User: The target is an anti-sigma factor antagonist.

Target sequence: MQVIESGVEDLNLAALEGRLDTATVPAVEQDLLALVKGKGLVLDLSGVRFVSSAGLRVLLKAAKAARAGGSGFAACGLQPAVHEVFEIGGFLQIIPTFATRGEAIAALR

Starting nanobody: QVQLQESGGGLVQAGGSLRLSCAASGNIGSIYDMGWYRQAPGKEREFVAAIDRNGYIEYADSVKGRFTISRDNAKNTVYLQMNSLKPEDTAVYYCASNAEIYWGQGTQVTVSS

Reply: Every structure and binding effect discussed here is computed, not measured.

User: Numbering each chain sequentially, what does I28T/N54Y do in the nanobody?

Reply: The pair is predicted to be neutral, so the starting design remains the template. Position 28 has no lasting target contact either way. Tyr54 adds a hydrogen bond to target Glu84, with no net benefit.

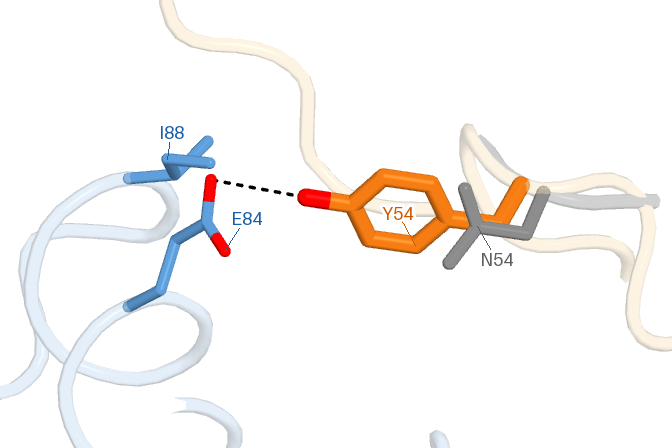
N54Y near target Glu84 and Ile88, with the old side chain gray, the new one orange and target residues blue. Each close-up shows one of several predicted models, with close polar atoms joined by dashes; the text follows the consensus of the predictions, so the two can differ.

User: What about N98M/E100Q?

Reply: Predicted binding is much weaker, and no reliable complex emerges. In the template, Asn98 hydrogen-bonds to the backbone of target Gly89, and Glu100 lies against target Arg57. Losing either the amide or the negative charge could be responsible.

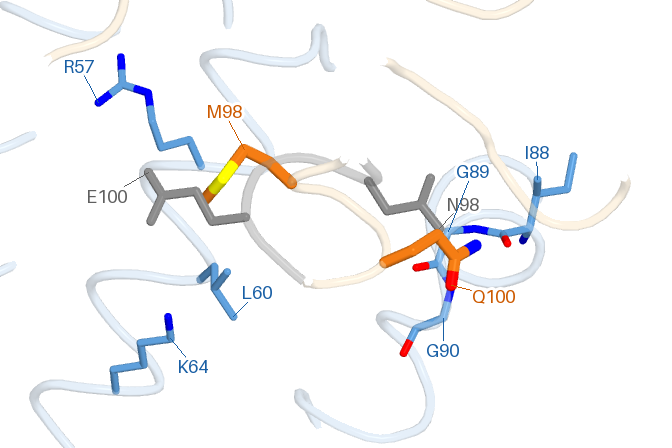
N98M/E100Q overlaid on the template's pose, near target Arg57 and Gly89.

User: And A50Q/Y56R?

Reply: This variant is predicted to be strongly deleterious, with its placement uncertain. Tyr56 hydrogen-bonds to target Arg19 and rests on target Phe50 and Ser52, so arginine there may meet charge repulsion. Gln50 also adds bulk where alanine only grazes target Ser53.

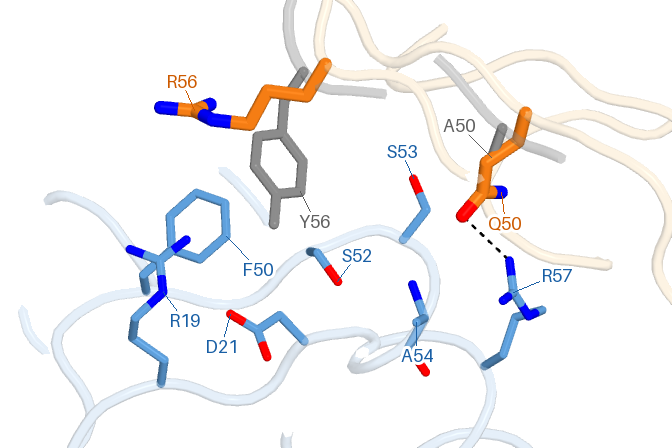
A50Q/Y56R near target Arg19, Phe50 and Ser53.

User: How does Y32A/N98S fare?

Reply: Its predicted binding is far weaker, with no dependable pose. Alanine removes the ring that contacts target Leu56 and Val85, while serine may be too short to reach the backbone of target Gly89.

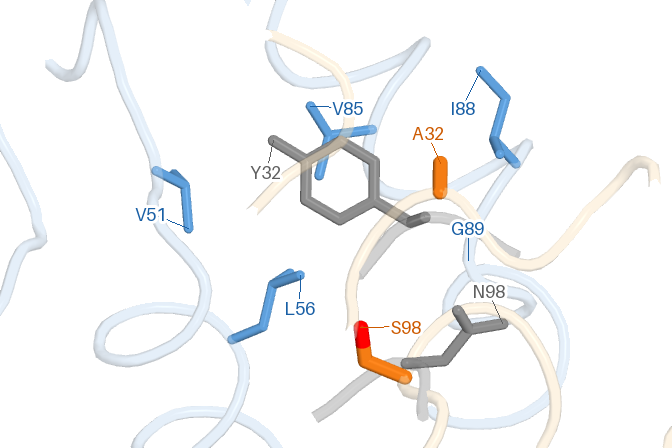
Y32A/N98S overlaid on the template's pose, near target Leu56, Val85 and Gly89.

User: What happens with G29S/Y32T?

Reply: Predicted binding is stronger, and this variant becomes the template. Thr32 keeps tyrosine's contact with target Val85 but gives up Leu56, while position 29 still only brushes target Ile88. Binder Ala99 gains contact with target Phe91, suggesting that the loops settle differently, though neither mutation can be credited alone.

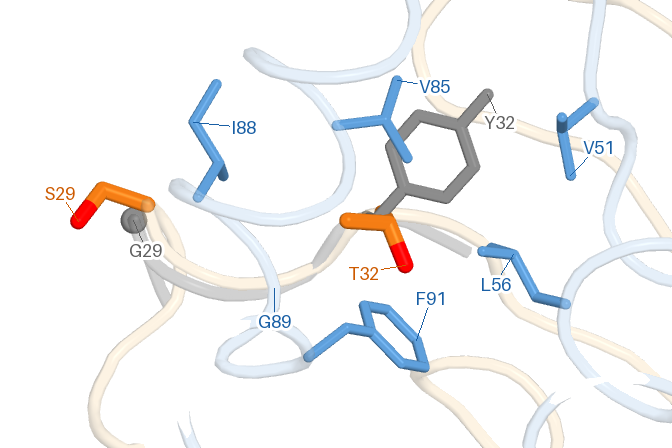
G29S/Y32T near target Leu56, Val85, Ile88 and Phe91.

User: What does D52T/R53I do?

Reply: It is predicted to be highly deleterious, leaving the binding mode unresolved. Binder Arg53 lies against target Ile88, and Asp52 skims target Phe50. Two β-branched replacements might distort their loop, CDR2, or isoleucine may lack arginine's reach.

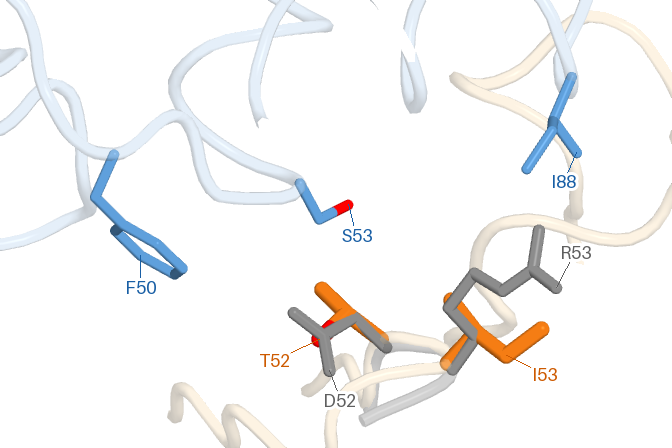
D52T/R53I overlaid on the template's pose, near target Phe50 and Ile88.

User: And T32W/I101L?

Reply: The pair is predicted to be beneficial and joins G29S in the template. Trp32 covers target Val85 and Ile88, where threonine reaches only Val85. Leu101 keeps isoleucine's contacts with target Phe91 and Ile94 and adds Leu60. Binder Asn98 also settles against target Gly89, while Ala99 loses target Phe91. Fuller coverage of hydrophobic helix surfaces plausibly explains the gain, but each mutation's share is unknown.

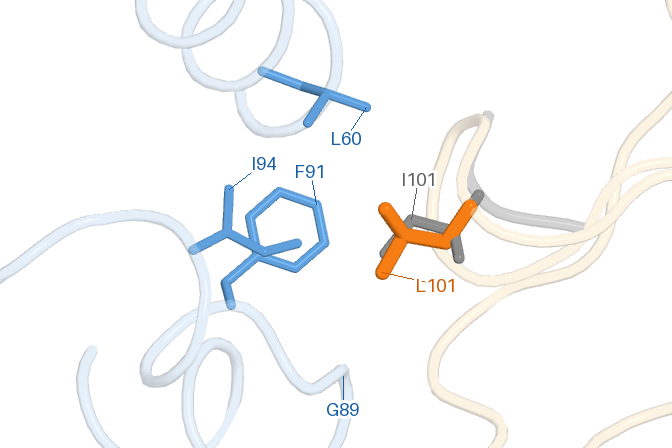
I101L near target Leu60, Phe91 and Ile94.

User: What about I31R/Y56W?

Reply: Much weaker binding is predicted, without a trustworthy pose. Tryptophan is bulkier than Tyr56 and lacks its hydroxyl, which may cost the hydrogen bond to target Arg19. Arg31 also puts a charge where isoleucine lightly touches target Ile88.

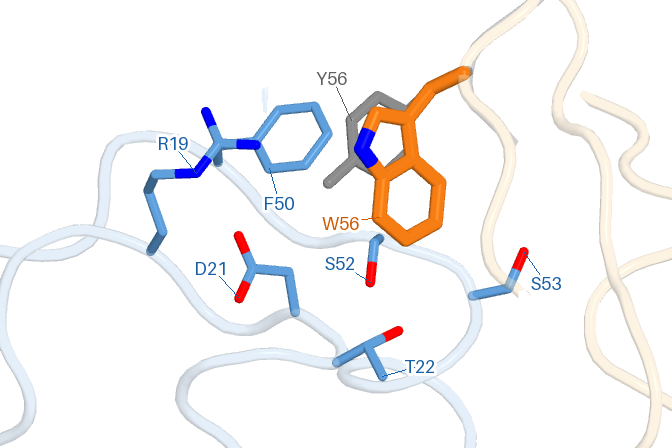
Y56W overlaid on the template's pose, near target Arg19, Phe50 and Ser52.

User: How does Y56N/E100D compare?

Reply: Predicted binding is weaker. Asn56 still touches target Phe50 but loses the Arg19 hydrogen bond and the Ser52 contact. Asp100 trades packing against target Arg57 for a salt bridge with target Lys64, which apparently does not offset the losses.

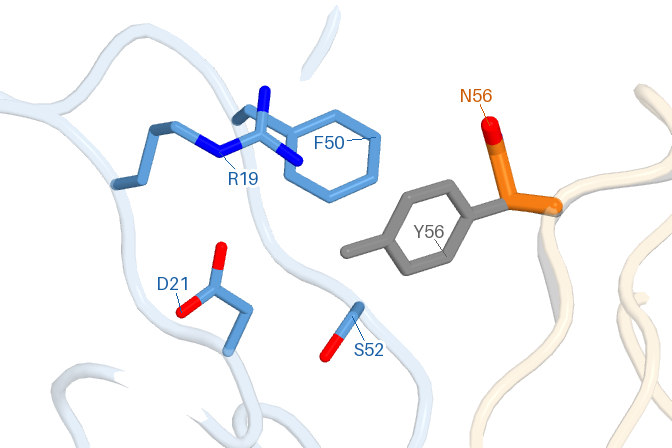
Y56N near target Arg19, Phe50 and Ser52.

User: And E58V/Y59T?

Reply: These mutations are predicted to be strongly deleterious, and the complex is poorly defined. Glu58 hydrogen-bonds to the target backbone at Thr22, Ser53 and Ala54, and to the Thr22 and Ser52 side chains. Valine's side chain cannot do this, which probably matters more than changing Tyr59, a marginal neighbor of target Thr22.

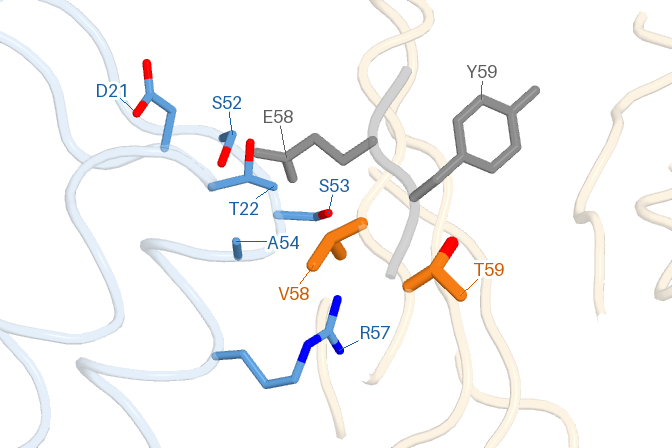
E58V/Y59T near target Thr22, Ser52, Ser53 and Ala54.

User: What does Y59H/E100K do?

Reply: It makes predicted binding far weaker, with no clear placement. Lys100 reverses the charge beside target Arg57, so repulsion is plausible. His59 may contribute too, although the tyrosine it replaces hardly contacts the target.

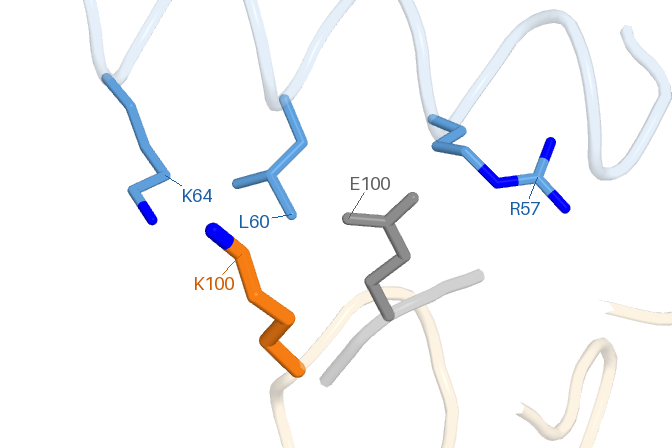
E100K near target Arg57, Leu60 and Lys64.

User: What about W32Y/Y56E?

Reply: Predicted binding is much weaker. Tyr32 loses target Ile88, contacting Ser53, Leu56, Val85 and the Val51 backbone. Glu56 gives up target Arg19 and Phe50 and hydrogen-bonds to Thr22 and Ser52, but sits near the like charge of target Asp21. Binder Asp33 and Glu58 gain salt bridges to target Arg57, while binder Asp33, Tyr37 and Arg53 lose their respective contacts with target Ser53, Arg57 and Ile88. The new polar contacts seem a poor exchange for lost packing and added repulsion.

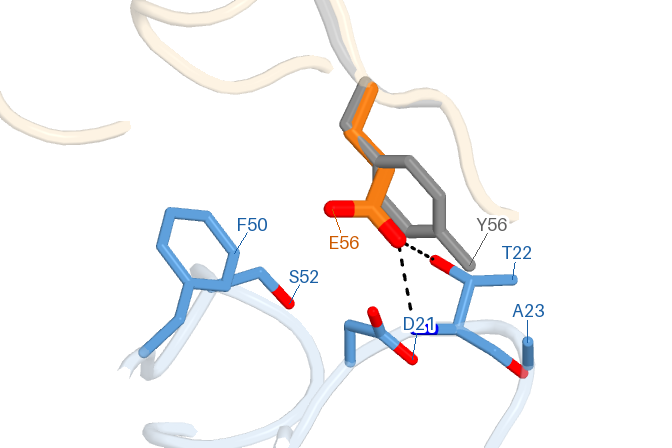
Y56E near target Asp21, Thr22 and Ser52, with the template overlaid on the variant's pose.

User: And I28T/W32Y?

Reply: The variant is predicted to be highly deleterious. Position 28 stays off the target, and I28T appears in the earlier neutral pair, so W32Y is the likelier cause. Yet Tyr32 keeps target Val85 and Ile88 and adds Leu56, so the contacts do not explain the drop.

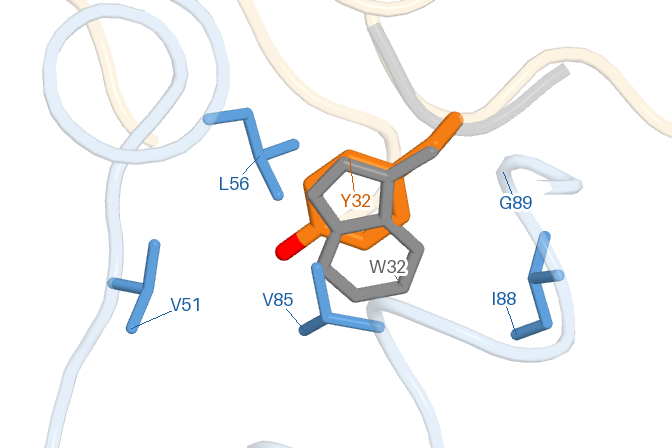
W32Y near target Leu56, Val85 and Ile88.

User: How does R53Y/A99L fare?

Reply: Far weaker binding is predicted, and the pose is unreliable. Ala99 sits against target Leu56 and Arg57, where leucine may not fit. Replacing binder Arg53 could also disturb its contact with target Ile88.

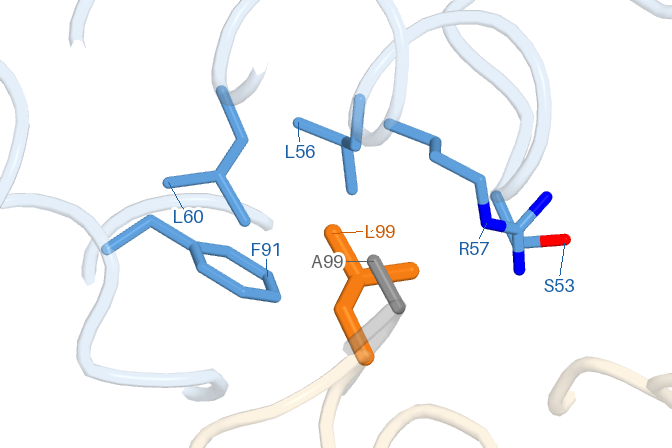
A99L near target Leu56, Arg57 and Leu60.

User: What happens with N98R/L101F?

Reply: The effect is predicted to be strongly deleterious, with no settled binding mode. Both side chains grow, so arginine may disrupt the close approach of Asn98 to target Gly89, and phenylalanine may crowd target Leu60, Phe91 and Ile94.

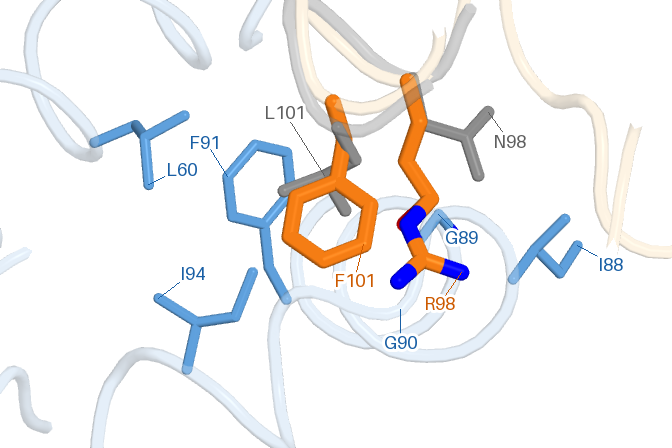
N98R/L101F near target Leu60, Gly89, Phe91 and Ile94.

User: And E58H/A99W?

Reply: Predicted binding is much weaker, and the nanobody cannot be placed reliably. Histidine is unlikely to reproduce the hydrogen bonds of Glu58, and tryptophan probably needs more room than target Leu56 and Arg57 allow.

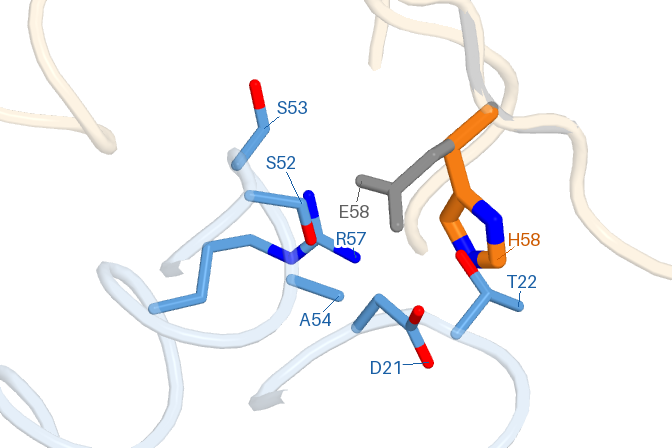
E58H overlaid on the template's pose, near target Thr22, Ser52 and Ala54.

User: What does S30M/E58Q do?

Reply: It is predicted to be highly deleterious, with an uncertain pose. Glutamine keeps glutamate's size but loses the charge and swaps an acceptor for a donor, which may suit the target's backbone NH groups poorly. Ser30 only grazes target Ile88 and Gly89, though a larger methionine could interfere there.

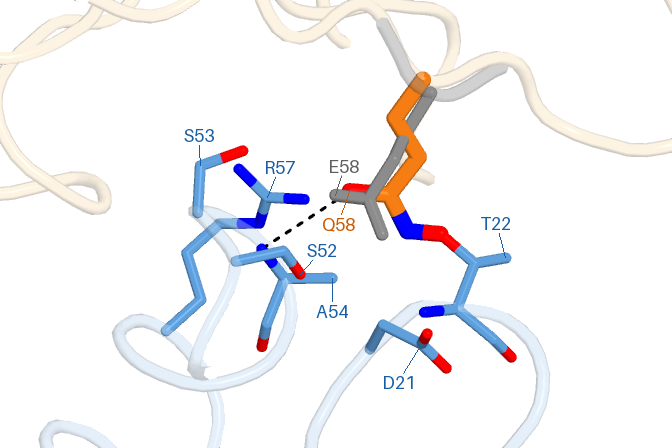
E58Q near target Thr22, Ser52, Ser53 and Ala54.

User: Which design is best overall?

Reply: The template carrying G29S/Y32W/I101L relative to the start. Its predicted binding is much stronger than the starting nanobody's, with moderate confidence in the modelled interface.

Final sequence: QVQLQESGGGLVQAGGSLRLSCAASGNISSIWDMGWYRQAPGKEREFVAAIDRNGYIEYADSVKGRFTISRDNAKNTVYLQMNSLKPEDTAVYYCASNAELYWGQGTQVTVSS

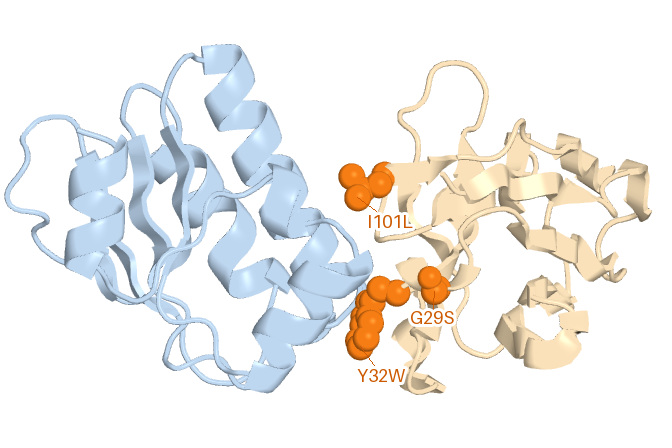
The final complex, with the target pale blue, the binder pale orange and the G29S/Y32W/I101L side chains as orange spheres.

User: What does this target want from a binder?

Reply: The predictions favor hydrophobic coverage of its helices, with binder Trp32 on target Val85 and Ile88, and binder Leu101 on target Leu60, Phe91 and Ile94. They also favor keeping specific polar partners: a carboxylate at 58 for target Thr22 and Ser52 through Ala54, tyrosine at 56 for target Arg19 and Phe50, and asparagine at 98 for target Gly89. Small Ala99, acidic Glu100 and framework Tyr37 and Phe47 meet target Arg57, while binder Asp33 and Arg53 contact target Ser53 and Ile88, respectively.

Because the mutations come in pairs, these preferences are inferences. The predictions argue against replacing binder Tyr56, Glu58 or Asn98, enlarging Ala99, putting a positive charge at 100, or returning Trp32 to tyrosine. They also disfavor giving up established packing for an extra salt bridge.